# Fitting a nanobody to the helical surface of FliS

The site on FliS, a flagellar secretion chaperone from Bacillota, poses a mixed chemical problem. Its helices present leucines and aromatic rings right beside charged side chains, so a binder has to cover the greasy parts without burying a charge unpaired.

Target sequence: MLTGTPHQQNAALNQYRNTAVQTAAPEKLLLMLYDGAIRFLQQAIKAIESKKPNEAHQNIVKAQNIIVELTVTLNMDYPISHNLKSLYDFFFQHLVQANIKKDAKMIEDIVELLSDLRKTWEEAARIAKSQSHSGGAAGV

Starting nanobody (VHH): QVQLVESGGGLVRTGGSLRLSCAASGSNVNPPITKWYRQAPGLQREWIATIIADGLSSYASSVEGRFTGSRENEETVYLYLNNLEPEDTAVYYCEVFDLNSKQKYWGQGTQVTVSS

Computed backbone of the complex, before any changes:
């Protein structure tokens, strides 16, 4: 990771790092929150497919609670947080509609977007960990 | 209603650089996640990058360290292709999910050709 734009990588790492410090939520906790939201939504999809709307509702609400937690921990002084807030607001509102309609496809859209976010944060965390452990060893 | 236009492709020598752009247009577009794919002749489309915001991006191992994305604004993302090699020759596509229309969009692609 030495040929990209360092400012862009550093901004994402600083946002991630600052969120964890301010909330005592290390990078591990952030990834666990994403995993929890994804798991609840996957269970909601399964419940809808099994004609269990009360179970679907409960799982959707649990995922929404995690999305609120992600939202309230954002430090809006960082430009990246505006993109994340836009996504989190969409997730919440889209889930309200998915819950009303019991529409599994709408939930699948959110699972895909959350998975994209999770993968990207995981990669950012891997790069930060590699840089601190390697002590500046050259990569190729 | 949303249209994606990839641009910035062209013919470049080995070791050269290009800047691709992905521009979303339409009424009330809001695509906070942009993915880049490429397709070489006779091969399946390959995911190469996901760009969420400046500094929050991920890359396939085949391009990591050489390709870098940046977000200009909500509608436009750049992908910088550095140290290009002949195997990078492909049609490059971007894909977005627009939050307002709640749909995925992709463009028609831009050709990148790397000569030895």
């Amino acid at each position: 990771m030495l040929t990209g734009t360092p400012h862009q990588q550093n901004a994402a790492l600083n946002q991630y790092r600052n969120t964890a410090v301010q909330t005592a939520a290390p990078e591990k906790l952030l990834l666990m929150l994403y995993d929890g939201a994804i798991r609840f939504l996957q269970q909601a999809i399964k419940a809808i497919e099994s004609k269990k709307p009360n179970e679907a509702h409960q799982n959707i609400v649990k995922a929404q609670n995690i999305i609120v937690e992600l939202t309230v921990t954002l430090n809006m002084d960082y430009p990246i947080s505006h993109n994340l807030k836009s996504l989190y607001d969409f997730f919440f509102q889209h889930l309200v509609q998915a819950n009303i309609k019991k529409d599994a496809k709408m939930i699948e859209d959110i699972v895909e977007l959350l998975s994209d976010l999770r993968k990207t944060w995981e990669e950012a965390a891997r790069i930060a960990k590699s840089q601190s452990h390697s002590g500046g060893a050259a990569g190729v | 209603q949303v249209q994606l236009v990839e641009s910035g492709g062209g013919l470049v020598r080995t070791g050269g650089s290009l800047r691709l752009s992905c521009a979303a247009s339409g009424s009330n577009v809001n695509p906070p996640i942009t993915k880049w794919y490429r397709q070489a002749p006779g091969l399946q489309r390959e995911w190469i990058a996901t760009i969420i915001a400046d500094g929050l991006s991920s890359y396939a191992s085949s391009v990591e360290g050489r390709f870098t994305g940046s977000r200009e604004n909500e509608e436009t993302v750049y992908l910088y292709l550095n140290n290009l090699e002949p195997e990078d020759t492909a049609v490059y596509y971007c894909e977005v999910f627009d939050l307002n229309s709640k749909q995925k969009y992709w463009g028609q692609g831009t050709q990148v050709t790397v000569s030895s």

Nothing was tested at the bench, and all structures and binding effects here are model predictions. Numbering runs sequentially along each chain rather than by an antibody scheme. Each trial was compared with the best design up to that point, called the working design.

## Trial 1: S to T at position 57

The nanobody's S57, in CDR2, only brushed target T120 and E123. The threonine form was predicted to perform on a par with the working design, and was not kept. T57 remained just as peripheral, so its extra methyl probably had little to do, although neighboring S58 gained a hydrogen bond to target T120.

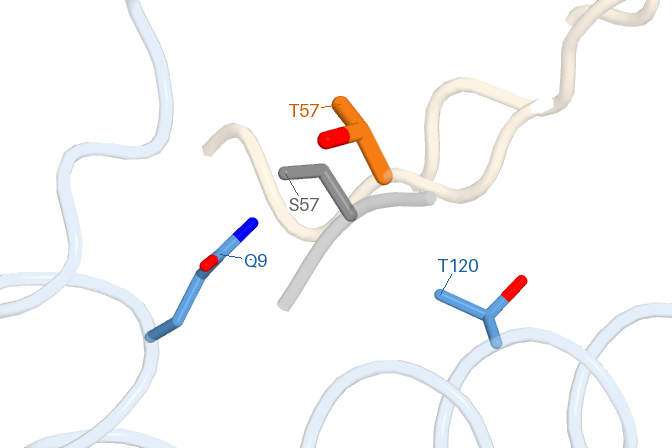
S to T at position 57 near target Q9 and T120, with the old side chain gray, the new one orange and target residues blue. In every panel, a dashed line is a polar contact in that particular model; only those that persist from model to model count as bonds in the text.

## Trial 2: L to F at position 56

L56 in CDR2 rested against target I80, T120 and W121. Phenylalanine was a probable improvement in the model and joined the working design. It kept the same partners while the pose shifted. The broader ring likely covered this largely hydrophobic patch more fully.

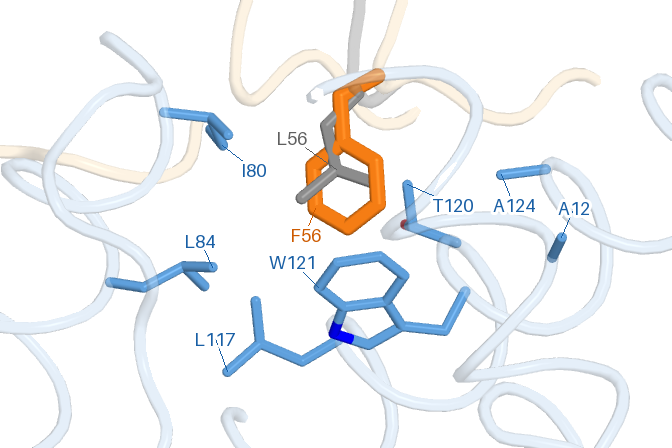
L to F at position 56, with target I80, T120 and W121.

## Trial 3: I to S at position 33

I33 in CDR1 lay against target L87, D116 and L117. With serine, the binder was predicted to grip far worse, and the mutation was dropped. No reliable pose emerged. A small polar side chain presumably left the target's leucines poorly covered.

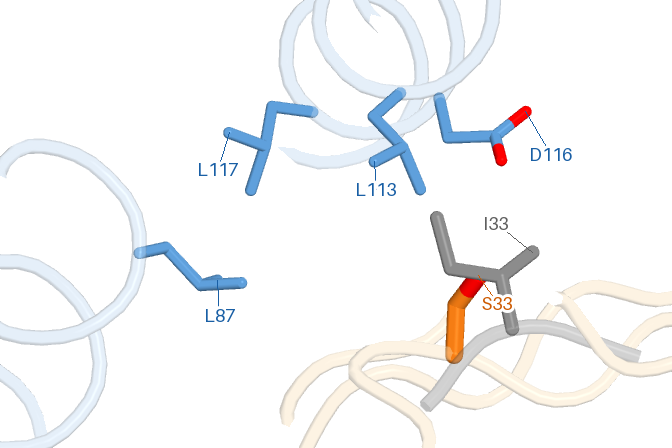
I to S at position 33, with target L87, L113, D116 and L117.

## Trial 4: F to G at position 56

The binder's F56 covered target I80, T120 and W121. With glycine, the modelled complex was far weaker, so phenylalanine stayed. G56 merely grazed T120 and W121, and new contacts from binder D54 to target P79 and I80 evidently did not compensate. The order of phenylalanine, leucine, then glycine suggested that this patch rewards hydrophobic bulk.

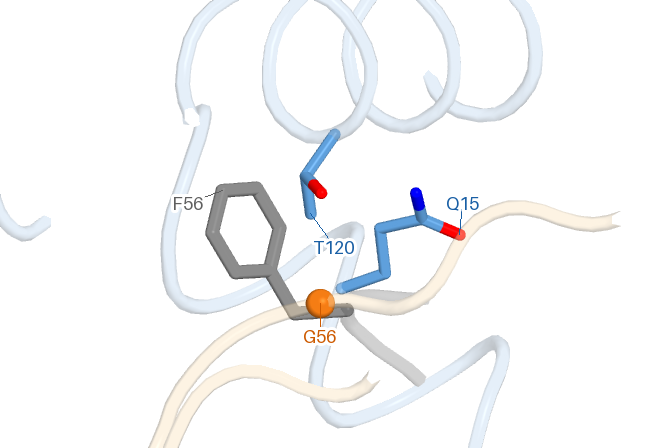
F to G at position 56, with target Q15 and T120.

## Trial 5: F to V at position 97

F97 in CDR3 sat against target F90, D109 and L113. With valine, predicted affinity fell sharply, and the variant was discarded. The model could not place it confidently. Valine is hydrophobic too, but was probably too short to replace the ring.

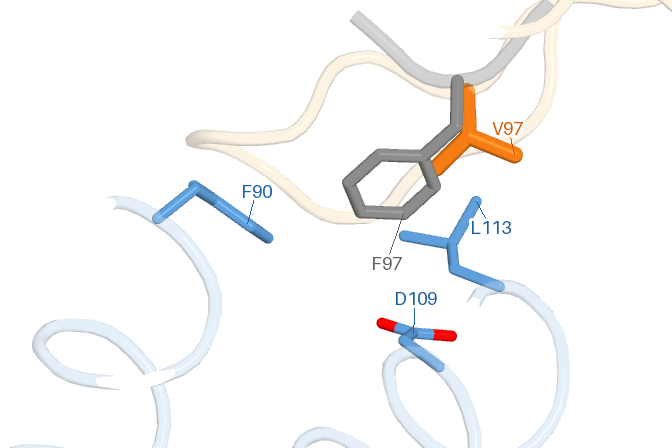
V in place of F at position 97, overlaid on the earlier pose with target F90, D109 and L113.

## Trial 6: F to N at position 97

This mutation replaced the same ring beside target F90, D109 and L113. The asparagine form was predicted to perform far worse than the working design and was set aside. Again there was no trustworthy pose. An amide could in principle hydrogen-bond to D109, but would likely be a poor partner for F90 and L113.

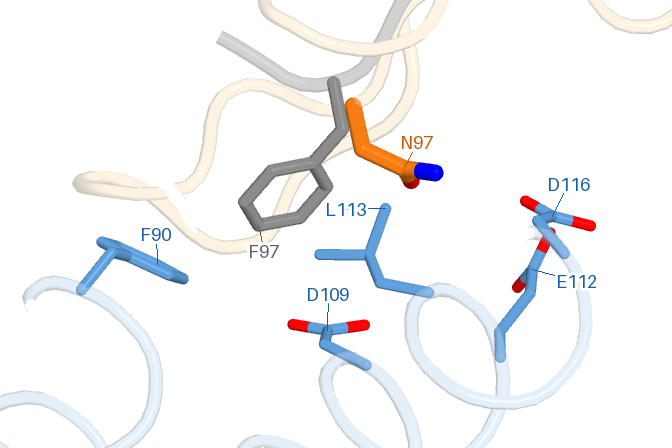
N in place of F at position 97, overlaid on the earlier pose with target F90, D109 and L113.

## Trial 7: T to H at position 50

T50 in CDR2 made only glancing contact with target D116 and T120. Histidine was a probable large impairment in the model and was rejected. H50 hydrogen-bonded to D116 and pressed against D116 and K119, but the pose shifted and binder I33 lost target L87. The larger side chain may have gained local contacts by pushing the binder off its seat.

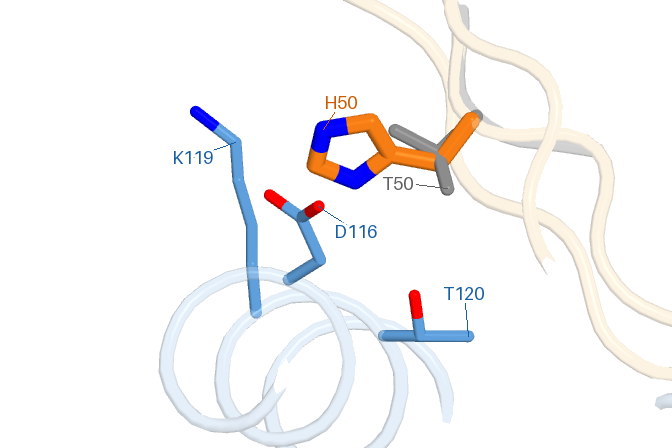
T to H at position 50, with target D116, K119 and T120.

## Trial 8: I to F at position 52

I52 in CDR2 leaned on target T120. With phenylalanine, the binder's predicted grip was far worse, so isoleucine remained. No dependable pose was found. There may simply have been no room for a ring here.

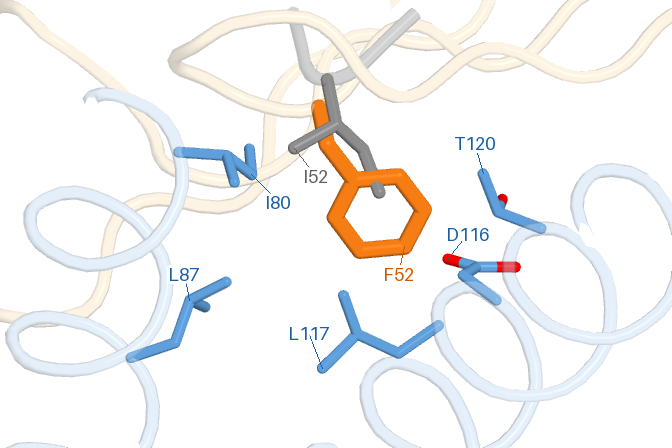
F in place of I at position 52, overlaid on the earlier pose with target L87, L117 and T120.

## Trial 9: G to D at position 55

G55 in CDR2 had no lasting contact with the target. When aspartate was introduced, the predicted complex was tighter, and this became the working design. D55 made no steady contact either, so the contacts did not explain the gain. An effect on loop shape was one possibility.

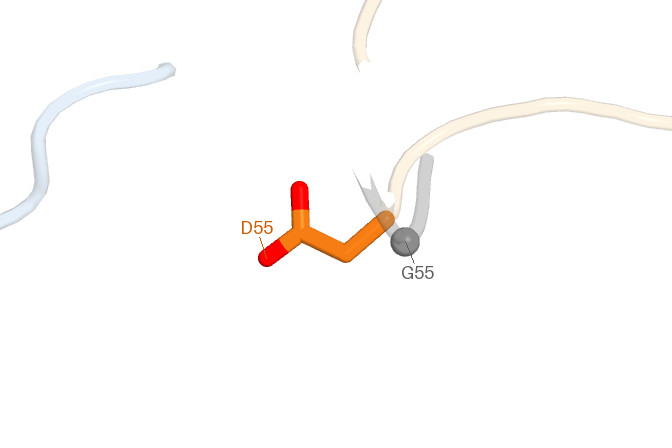
G to D at position 55, with no target residue close enough to draw.

## Trial 10: P to I at position 32, S to T at 57, S to D at 58

In CDR1, P32 touched target L87. In CDR2, S57 brushed target T120 and E123, while S58 hydrogen-bonded to T120 and lay against E123. With all three mutations, predicted affinity fell, and none was kept.

I32 met target N83 instead, and T57 stayed peripheral. D58 formed a salt bridge with target K119, but lost the hydrogen bond and sat near negatively charged E123. Binder I33, F56 and F97 also lost contacts. Repulsion was a plausible cause, though D58 was never tried alone.

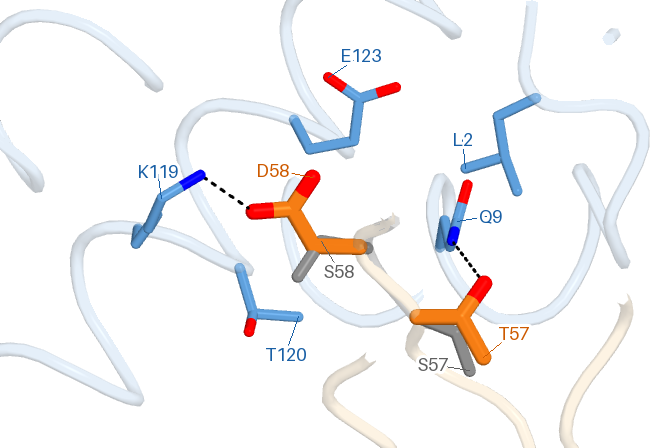
S to D at position 58 and S to T at 57, with target K119, T120 and E123.

## Trial 11: T to Y at position 50, E to K at 95, F to H at 97

T50 grazed target D116 and T120, E95 in CDR3 sat near like-charged target E112, and F97 met target F90, D109 and L113. This form was predicted to perform far worse than the working design and went no further. It had no convincing pose. Crowding at 50 or a smaller, more polar ring at 97 could have been responsible, leaving the charge reversal impossible to judge.

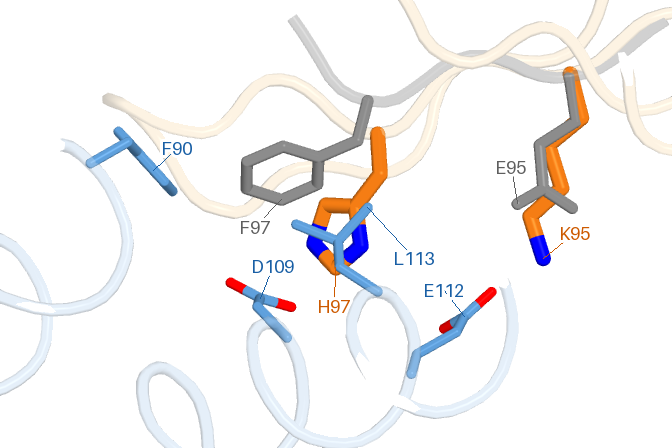
F to H at position 97 and E to K at 95, overlaid on the earlier pose with target F90, D109, E112 and L113.

## Trial 12: A to G at position 53

A53 in CDR2 lightly touched target I80. The model made glycine a probable large impairment, so alanine stayed. G53 skimmed target I80 and N83, while binder F56 lost target T120. Such small changes hardly explained the size of the drop, but glycine may have loosened the loop carrying F56.

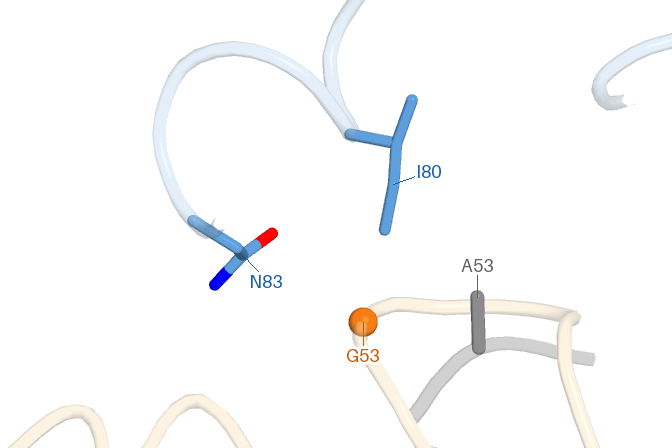
A to G at position 53, with target I80 and N83.

## Trial 13: P to V at position 32, F to L at 56, Q to R at 103

P32 touched target L87, F56 covered target I80, T120 and W121, and Q103 in CDR3 had no steady partner. With these mutations, the binder was expected to grip far worse, and the set was dropped. V32 kept L87, R103 found no partner, and L56 lost I80. Giving up the ring probably contributed, given trial 2, but the other mutations may also have mattered.

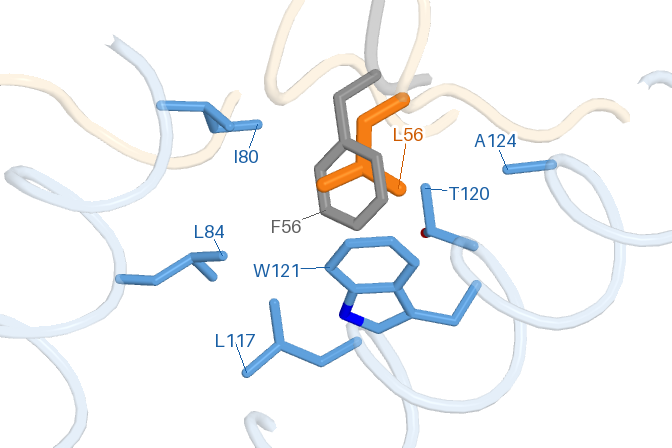
F to L at position 56, with target I80, T120 and W121.

## Trial 14: F to Y at position 97

F97 still rested against target F90, D109 and L113. With tyrosine, the modelled complex was about as tight, and phenylalanine was retained. Y97 kept those partners and added a hydrogen bond to D109, while binder I33 lost target L87. The six-membered aromatic ring seemed to be what mattered, with the hydroxyl perhaps only repaying the cost of shedding water.

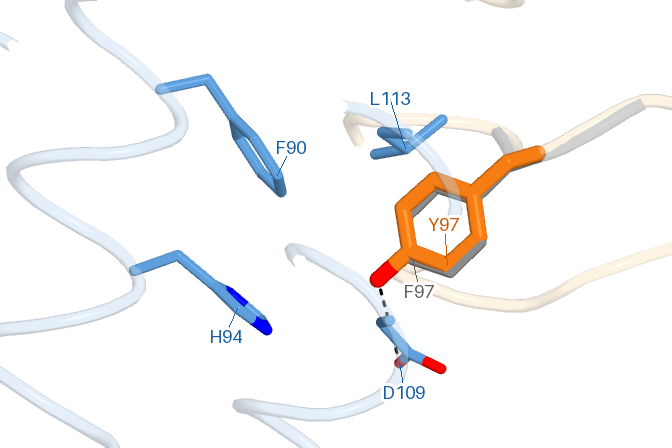
F to Y at position 97, with target F90, H94, D109 and L113.

## Trial 15: K to R at position 35

The binder's K35 formed salt bridges with target E112 and D116 and lay against D116. With arginine, predicted affinity fell, so lysine stayed. R35 preserved those interactions, leaving no clear explanation in the contacts. Its bulkier head may have fitted less comfortably.

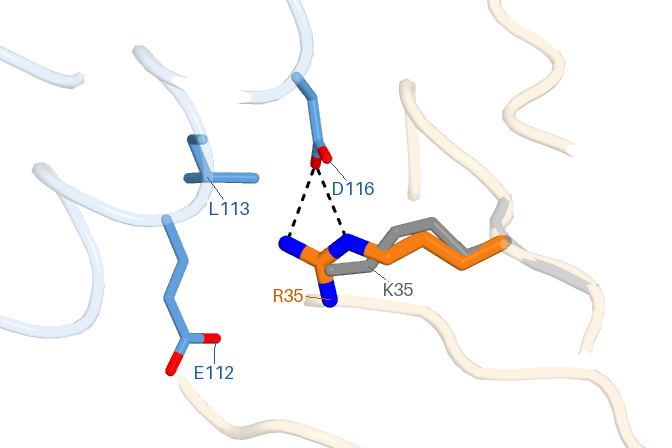
K to R at position 35, with target E112, L113 and D116.

## Trial 16: P to I at position 31, P to I at 32, I to V at 33

In CDR1, P31 had no steady target contact, P32 touched target L87, and I33 met target L87, D116 and L117. This form was predicted to outperform the working design and replaced it. I31 stayed out of contact, I32 reached N83 as well as L87, and V33 settled against L87 and L113. Replacing the prolines may have let the loop fit the target's leucines better, but no single mutation could be credited.

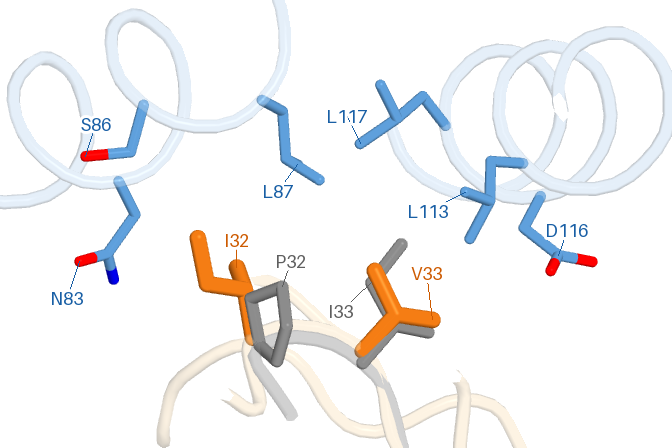
I to V at position 33 and P to I at 32, with target N83, L87 and L113.

## What this target wants from a binder

The best design carried I31, I32, V33, D55 and F56. It had a confidently modelled interface and was predicted to bind far better than the starting nanobody.

Final sequence: QVQLVESGGGLVRTGGSLRLSCAASGSNVNIIVTKWYRQAPGLQREWIATIIADDFSSYASSVEGRFTGSRENEETVYLYLNNLEPEDTAVYYCEVFDLNSKQKYWGQGTQVTVSS

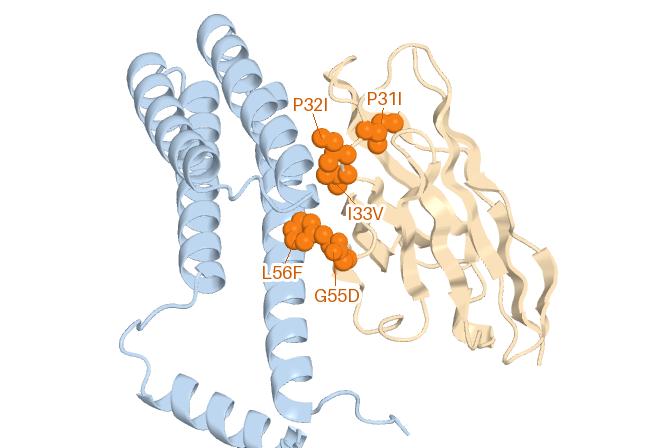
The whole final complex, with the target pale blue, the binder pale orange and side chains that differ from the start as orange spheres.

The predictions favored aromatic rings at two binder positions: phenylalanine at 56 over target I80, T120 and W121, and phenylalanine or tyrosine at 97 against target F90 and L113. Near target L87, they favored branched hydrophobic residues at 32 and 33. Lysine at 35 was preferred over arginine for pairing with target E112 and D116, and aspartate beat glycine at 55 for unclear reasons.

Binder L99 and K102 against target F90, and the salt bridges from binder E64 to target R126 and binder K104 to target E112, were also part of the interface but were never varied.

The predictions argued against rings at 50 and 52, glycine at 53 or 56, serine at 33, small side chains at 97 and, less certainly, an acid at 58. A new hydrogen bond or salt bridge was no guarantee of predicted gain, especially when hydrophobic contacts slipped elsewhere.